Biochemist: A methionine sits amid the largely helical site on this target, a DUF732 domain-containing protein from an unclassified Nyceiraevirus.

The target sequence is: MTACSSESEPVATTTVTESAAPSTWSSAAQDQTFLAQVELIDEFSSTSRASKIDMGRNVCVGYEQGKQMGVLQILIEEYNADAAASFMHAATSVYCPEHLR

The starting antibody Fv is: VH: QVQLVQSGAEVKKPGSSVKVSCKASGGTFSNMYISWVRQAPGQGLEWMGSIRTGKGTTNYAQKFQGRVTITADESTSTAYMELSSLRSEDTAVYYCARREFGRFNHWGQGTLVTVSS VL: DIQMTQSPSSVSASVGDRVTITCRASQGIDYYLNWYQQKPGKAPKLLIYAAVFLHSGVPSRFSGSGSGTDFTLTISSLQPEDFATYYCQQSGVLYTFGQGTKVEIK

Modelled complex:
Amino acid sequence: MTACSSESEPVATTTVTESAAPSTWSSAAQDQTFLAQVELIDEFSSTSRASKIDMGRNVCVGYEQGKQMGVLQILIEEYNADAAASFMHAATSVYCPEHLR
Amino acid sequence: QVQLVQSGAEVKKPGSSVKVSCKASGGTFSNMYISWVRQAPGQGLEWMGSIRTGKGTTNYAQKFQGRVTITADESTSTAYMELSSLRSEDTAVYYCARREFGRFNHWGQGTLVTVSS
Amino acid sequence: DIQMTQSPSSVSASVGDRVTITCRASQGIDYYLNWYQQKPGKAPKLLIYAAVFLHSGVPSRFSGSGSGTDFTLTISSLQPEDFATYYCQQSGVLYTFGQGTKVEIK
Repeated sequence: MTACSSESEPVATTTVTESAAPSTWSSAAQDQTFLAQVELIDEFSSTSRASKIDMGRNVCVGYEQGKQMGVLQILIEEYNADAAASFMHAATSVYCPEHLR
Repeated sequence: QVQLVQSGAEVKKPGSSVKVSCKASGGTFSNMYISWVRQAPGQGLEWMGSIRTGKGTTNYAQKFQGRVTITADESTSTAYMELSSLRSEDTAVYYCARREFGRFNHWGQGTLVTVSS
Repeated sequence: DIQMTQSPSSVSASVGDRVTITCRASQGIDYYLNWYQQKPGKAPKLLIYAAVFLHSGVPSRFSGSGSGTDFTLTISSLQPEDFATYYCQQSGVLYTFGQGTKVEIK
């Protein structure tokens, strides 16, 4: 089950900002959830898990600064538009669902 | 974790060829982008070319077109760079690097090739 | 081919200084720009990719900015381990490195 920390409702907690390195309690769960989604995409089968997580987290850093197109352009160039869109969606839905539209 | 281990240093005579190996471990080798980058003593980094493993598609820097051949062996998870017609200015450290998501984020340890008469 | 020009060629700085290195592309490369650090006898190490994104494990004192043709690497407060040579690298059309910028202890 997705353990998306954005569904946490603690009133006084500096709960995860999905675009930044989240607080320690949800980081590993978010990474595992993200990897489970991205590893279903054949185009990413040869890419290391560390690189997937690094890029996935930087999708949200990009959204916070209006620079997510840099990540998207890399993915389209390396793979294709459909794989790139799926990656962006998986990263956004897991790490920064507030940026989903 | 991806690791790239290169073959050892070589001393070559002008006019000969050198073939440097780069063994990849810790991941799936097919559809891997392997590049070769060299650095002459006291000089900057120079991209030579790349291969997409599995498909075998190569790209070469114009400077090295015709002298460099990049290959890959799927059964041993090893990429190779062969540079022919060696000259003294080809003396350099030769790196292999894996490209993931548009950046060279994994590098081999480098292989010194010395070309001396 | 896209030429990459770094400035300055070298900088002499003290621990705690702010260091700025620029990189200019001969034509537009959008965000296809990476930064690497290299210490003597070592392979290059990725710092920044897509002009602005910090690679995992890289200290937050490093930052990248720019797009199109003009790019900047900034070290906000130089540390002893930051004395190295820095390279920009475009990935818009094949790959081209800048000539490098050596950051030396003053």

Structural biologist: That is the target's Met55. Every structure and binding outcome here is a computed prediction, with nothing measured in an assay. Numbering runs sequentially along each chain, and residues I mention without a chain are the target's.

Biochemist: Is heavy-chain F101V an upgrade or a downgrade for binding?

Structural biologist: A large predicted downgrade. Heavy-chain Phe101, in CDR-H3, nestles among Phe44, Met55, Leu75, Tyr79 and Phe87. With valine, no reliable complex emerges, probably because its short branch cannot fill that hydrophobic pocket.

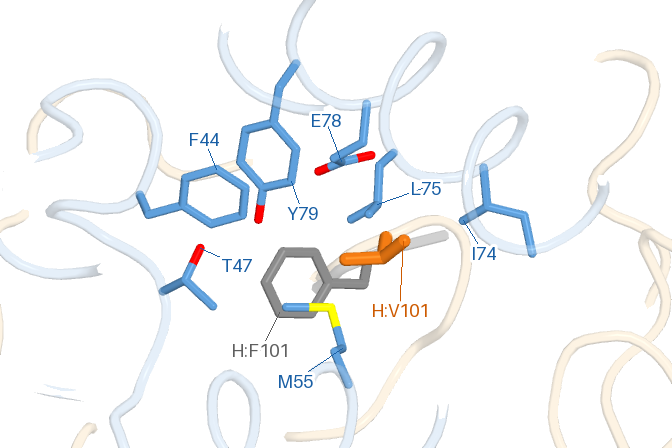
Heavy-chain F101V near the target's Phe44, Met55 and Tyr79, with the old side chain gray, the new one orange and target residues blue. These views use one predicted model apiece and draw its polar contacts as dashes; the text goes by what most predictions agree on, which may be fewer bonds.

Biochemist: Would light-chain D30E bind any differently from the incumbent, our best design so far?

Structural biologist: Essentially no differently, by prediction. Either acid only grazes Gln73 from CDR-L1, so the extra length seems to offer little.

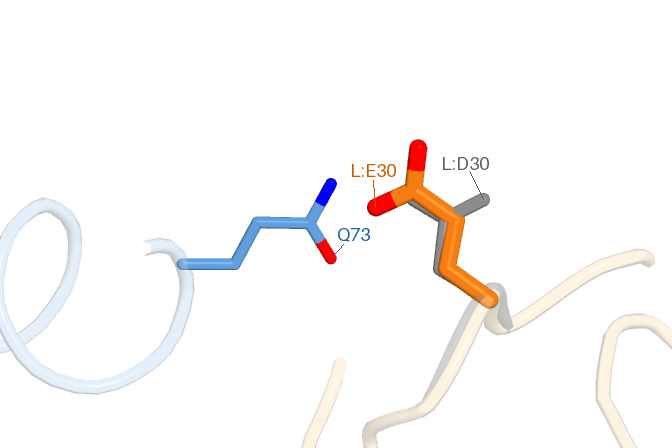
Light-chain D30E beside the target's Gln73.

Biochemist: Is heavy-chain R99K+G102H with light-chain F53Q a stronger or weaker candidate?

Structural biologist: Much weaker, the predictions suggest, with no dependable placement on the target. In the incumbent, heavy-chain Arg99 forms a salt bridge with Glu78, heavy-chain Gly102 hydrogen-bonds to it through its backbone, and light-chain Phe53 lies across Val61, Gly62 and Val71. Polar glutamine may suit that nonpolar patch poorly, but the swaps' effects cannot be separated.

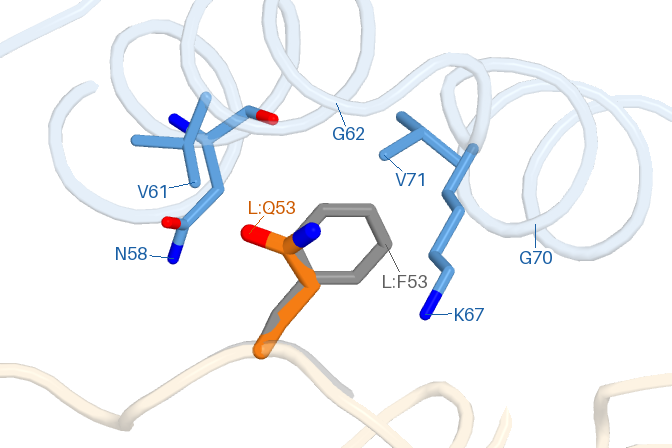
Light-chain F53Q, overlaid on the earlier pose, near the target's Val61, Gly62 and Val71.

Biochemist: Does light-chain H55L move binding up or down?

Structural biologist: Up, as modelled, and it becomes the incumbent. The CDR-L2 histidine hydrogen-bonded to Asp54, which leucine hardly reaches. Light-chain Tyr49 also loses its bond to that residue's backbone. These contacts don't explain the gain.

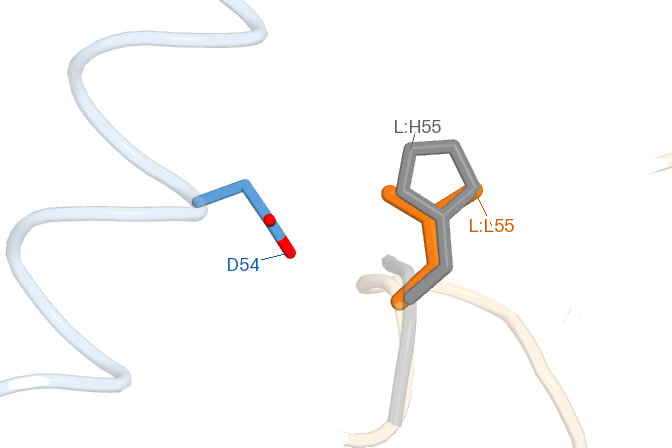
Light-chain H55L beside the target's Asp54.

Biochemist: Would heavy-chain N31L change binding?

Structural biologist: Yes, it is predicted to bind more weakly. Heavy-chain Asn31 in CDR-H1 makes a backbone hydrogen bond to Ser46, whereas leucine just rests against that serine. A greasy side chain may sit awkwardly beside this polar target loop, shifting the backbone.

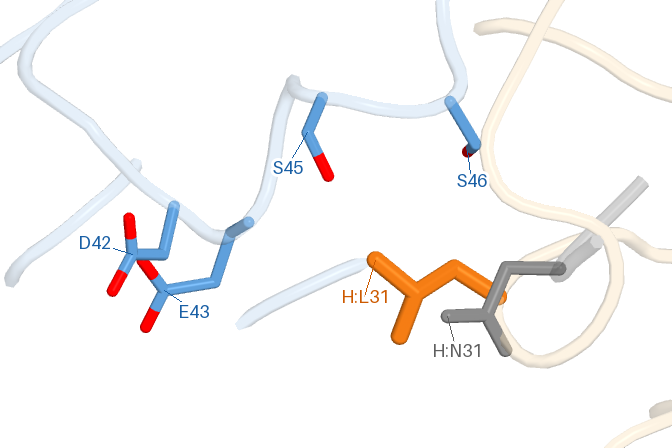
Heavy-chain N31L near the target's Glu43, Ser45 and Ser46.

Biochemist: Is light-chain S56A stronger or weaker?

Structural biologist: Neither; it computes as equivalent. Alanine keeps both the packing and the backbone hydrogen bond to Asp54, so the hydroxyl looks dispensable. The incumbent stays.

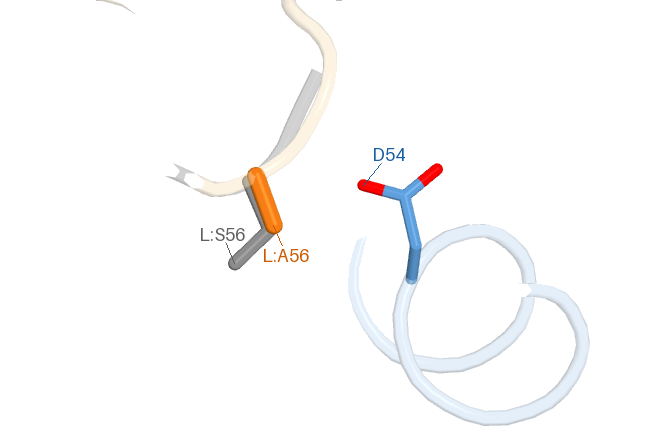
Light-chain S56A beside the target's Asp54.

Biochemist: Is heavy-chain R99K+G102K with light-chain G92R an upgrade or a downgrade?

Structural biologist: A predicted upgrade, and all three swaps carry forward. Heavy-chain Arg99 only skims Glu78 in the incumbent's model, but lysine makes a salt bridge. Heavy-chain Lys102 keeps glycine's backbone bond to Glu78 and pairs with Glu77. Light-chain Arg92 in CDR-L3 also pairs with Glu77, which glycine scarcely reached. Matching this acidic stretch with positive charge plausibly helps, though no single swap can be credited.

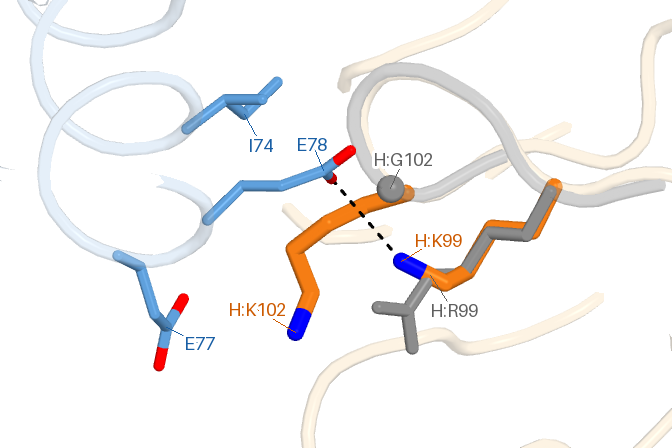
Heavy-chain R99K+G102K near the target's Ile74, Glu77 and Glu78.

Biochemist: Would heavy-chain T28L+R98Q+H106T bind differently?

Structural biologist: Yes, more weakly in the model. Heavy-chain Leu28 leans on Ser45, where threonine met Ser46. Heavy-chain Gln98 loses arginine's hydrogen bond to the Ser46 backbone, and heavy-chain Thr106 gives up histidine's faint touch on Ser48 and Ser51. Together they may loosen the hold on this serine-rich stretch.

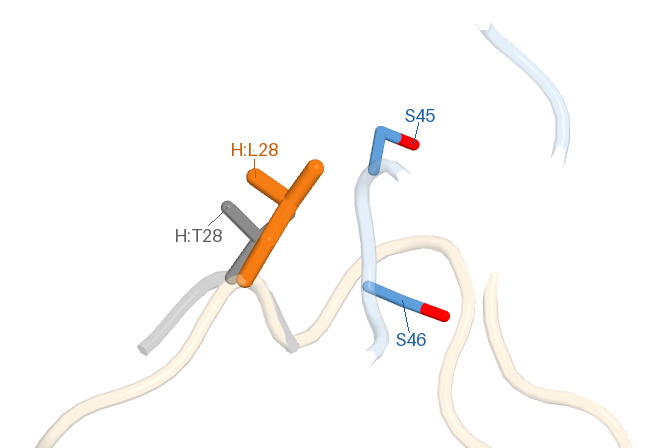
Heavy-chain T28L near the target's Ser45 and Ser46.

Biochemist: Is heavy-chain F101N with light-chain F53L+R92W a stronger or weaker candidate?

Structural biologist: Far weaker, by prediction, and no convincing arrangement is found. The swaps put a small polar group where a ring filled the Met55 pocket, remove the ring over Val61 and Val71, and take away a positive partner of Glu77. Any of these could contribute.

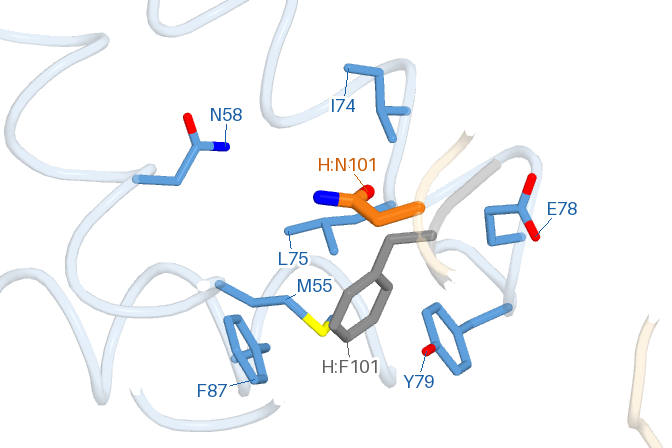
Heavy-chain F101N near the target's Met55, Leu75 and Tyr79.

Biochemist: Does heavy-chain R98Y improve binding or set it back?

Structural biologist: It is a computed setback. Tyrosine keeps the hydrogen bond to the Ser46 backbone, so that bond alone seems insufficient. Heavy-chain Glu100 no longer presses against Ser51; arginine's charge or flexibility may help arrange CDR-H3.

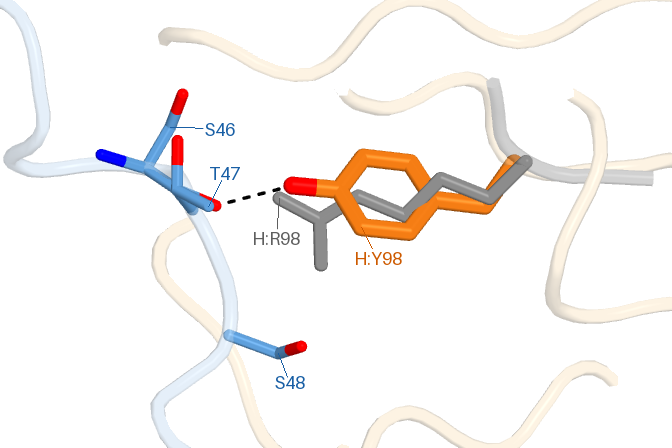
Heavy-chain R98Y near the target's Ser46, Thr47 and Ser48.

Biochemist: Would heavy-chain S30G with light-chain Y31F+F53M bind any differently?

Structural biologist: Yes, weaker binding is expected. Heavy-chain position 30 only brushes Ser46 either way, and light-chain Phe31 adds Ile74 to tyrosine's contacts. Light-chain Met53, however, keeps Asn58 while losing Val61, Gly62, Lys67 and Val71. I suspect the missing flat ring, though that swap isn't isolated.

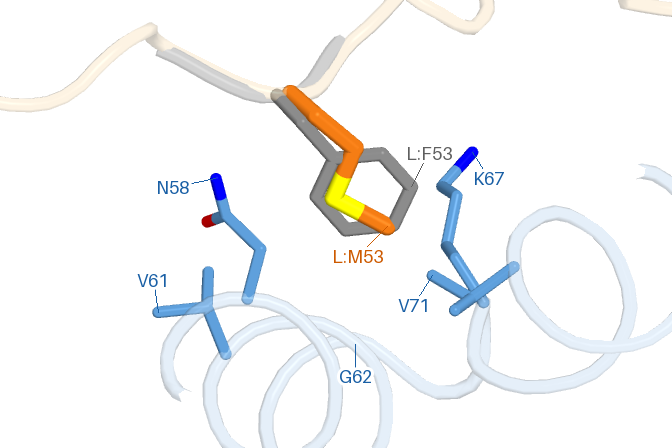
Light-chain F53M near the target's Asn58, Val61 and Val71.

Biochemist: Is heavy-chain F101L with light-chain Y32R+F53Y stronger or weaker?

Structural biologist: Neither; the prediction is about level, so the incumbent stays. Heavy-chain Leu101 still meets Met55 and Tyr79, and reaches Ile74, but loses Phe44 and Leu75. Light-chain Tyr53 covers much of the old patch and hydrogen-bonds to the Lys67 backbone. Light-chain Arg32 turns tyrosine's hydrogen bond with Glu77 into a salt bridge, while heavy-chain Lys102 loses its own. Gains and losses may cancel.

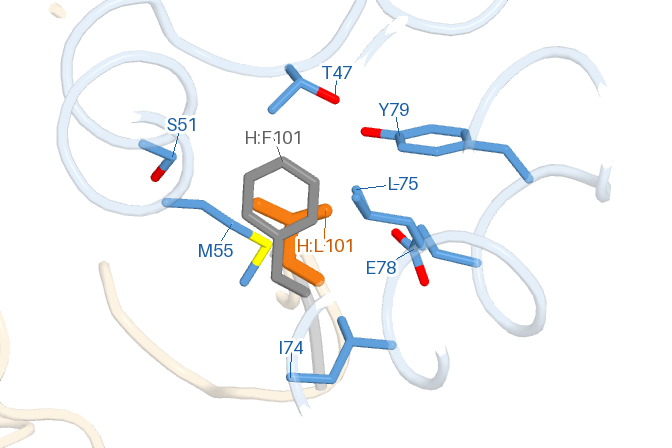
Heavy-chain F101L near the target's Met55, Ile74 and Tyr79.

Biochemist: Is light-chain Y32L an upgrade or a downgrade?

Structural biologist: An upgrade in the predictions, making it the incumbent. Leucine gives up the hydrogen bond to Glu77, keeps Ile74 and adds Gln73. Heavy-chain Lys102 loses its backbone bond to Glu78, but light-chain Asp30 now hydrogen-bonds to Gln73 and light-chain Ala50 meets Gly70. The smaller side chain may let these loops settle closer to the helix.

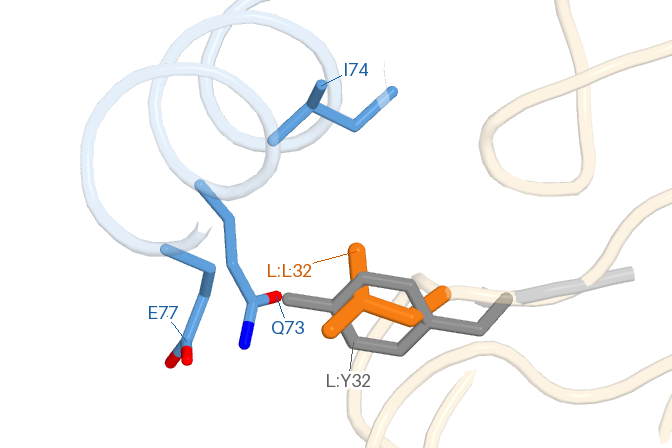
Light-chain Y32L near the target's Gln73, Ile74 and Glu77.

Biochemist: Would heavy-chain F101K make a difference to binding?

Structural biologist: Yes, predicted binding is far weaker, with no trustworthy docked structure. Lysine has length, but replacing the ring would presumably bury a charge among Met55, Leu75 and Tyr79.

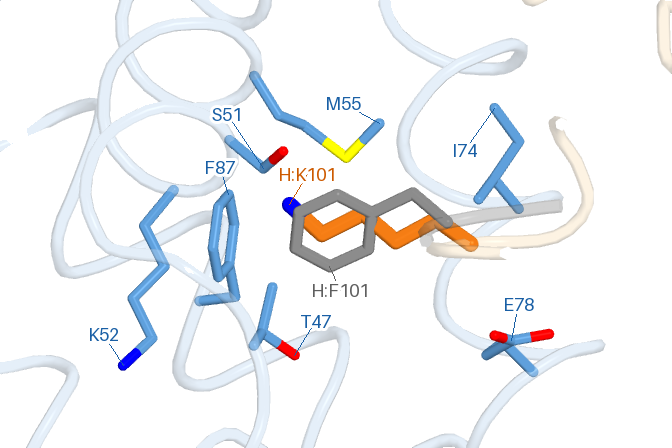
Heavy-chain F101K, overlaid on the earlier pose, near the target's Met55, Ile74 and Phe87.

Biochemist: Is light-chain D30Q a stronger or weaker candidate?

Structural biologist: Neither; it is modelled as equivalent and isn't kept. Glutamine touches and hydrogen-bonds to Gln73 just as aspartate does, so the negative charge appears unnecessary.

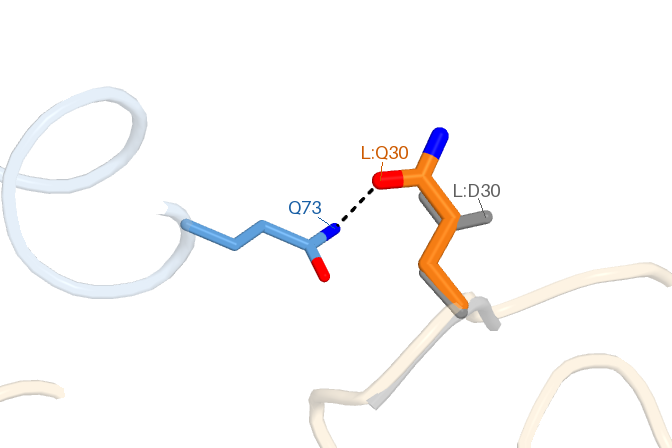
Light-chain D30Q beside the target's Gln73.

Biochemist: Which design comes out best overall?

Structural biologist: The one carrying heavy-chain R99K+G102K and light-chain Y32L+H55L+G92R. It is predicted to bind far better than the start, with a confidently modelled interface.

Its sequence is: VH: QVQLVQSGAEVKKPGSSVKVSCKASGGTFSNMYISWVRQAPGQGLEWMGSIRTGKGTTNYAQKFQGRVTITADESTSTAYMELSSLRSEDTAVYYCARKEFKRFNHWGQGTLVTVSS VL: DIQMTQSPSSVSASVGDRVTITCRASQGIDYLLNWYQQKPGKAPKLLIYAAVFLLSGVPSRFSGSGSGTDFTLTISSLQPEDFATYYCQQSRVLYTFGQGTKVEIK

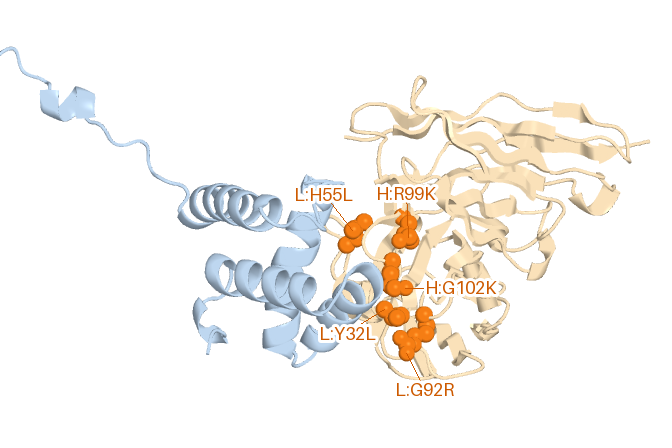
The whole final complex, with the target pale blue, the binder pale orange and side chains that differ from the start as orange spheres.

Biochemist: So what does this target want from a binder?

Structural biologist: The predictions favor a large hydrophobic side chain at heavy-chain 101 for the Met55 pocket, and an aromatic ring at light-chain 53 over Val61 and Val71. Phenylalanine serves at both; leucine and tyrosine, respectively, were tolerated within one combined variant.

They also favor positive charge facing Glu77 and Glu78, supplied as a group by heavy-chain Lys99 and Lys102 and light-chain Arg92. Leucine is preferred at light-chain 32, against Gln73 and Ile74, and less explicably at light-chain 55. Heavy-chain Asn31 and Arg98 are worth keeping beside Ser46. Heavy-chain Glu100 and Arg103 and light-chain Tyr49 hold polar contacts around Ser51 and Asp54, though none was varied. Light-chain 30 and 56 accept conservative swaps.

The predictions argue against small or charged side chains in the pocket and against leucine at heavy-chain 31 or tyrosine at heavy-chain 98. More tentatively, avoid losing the ring at light-chain 53.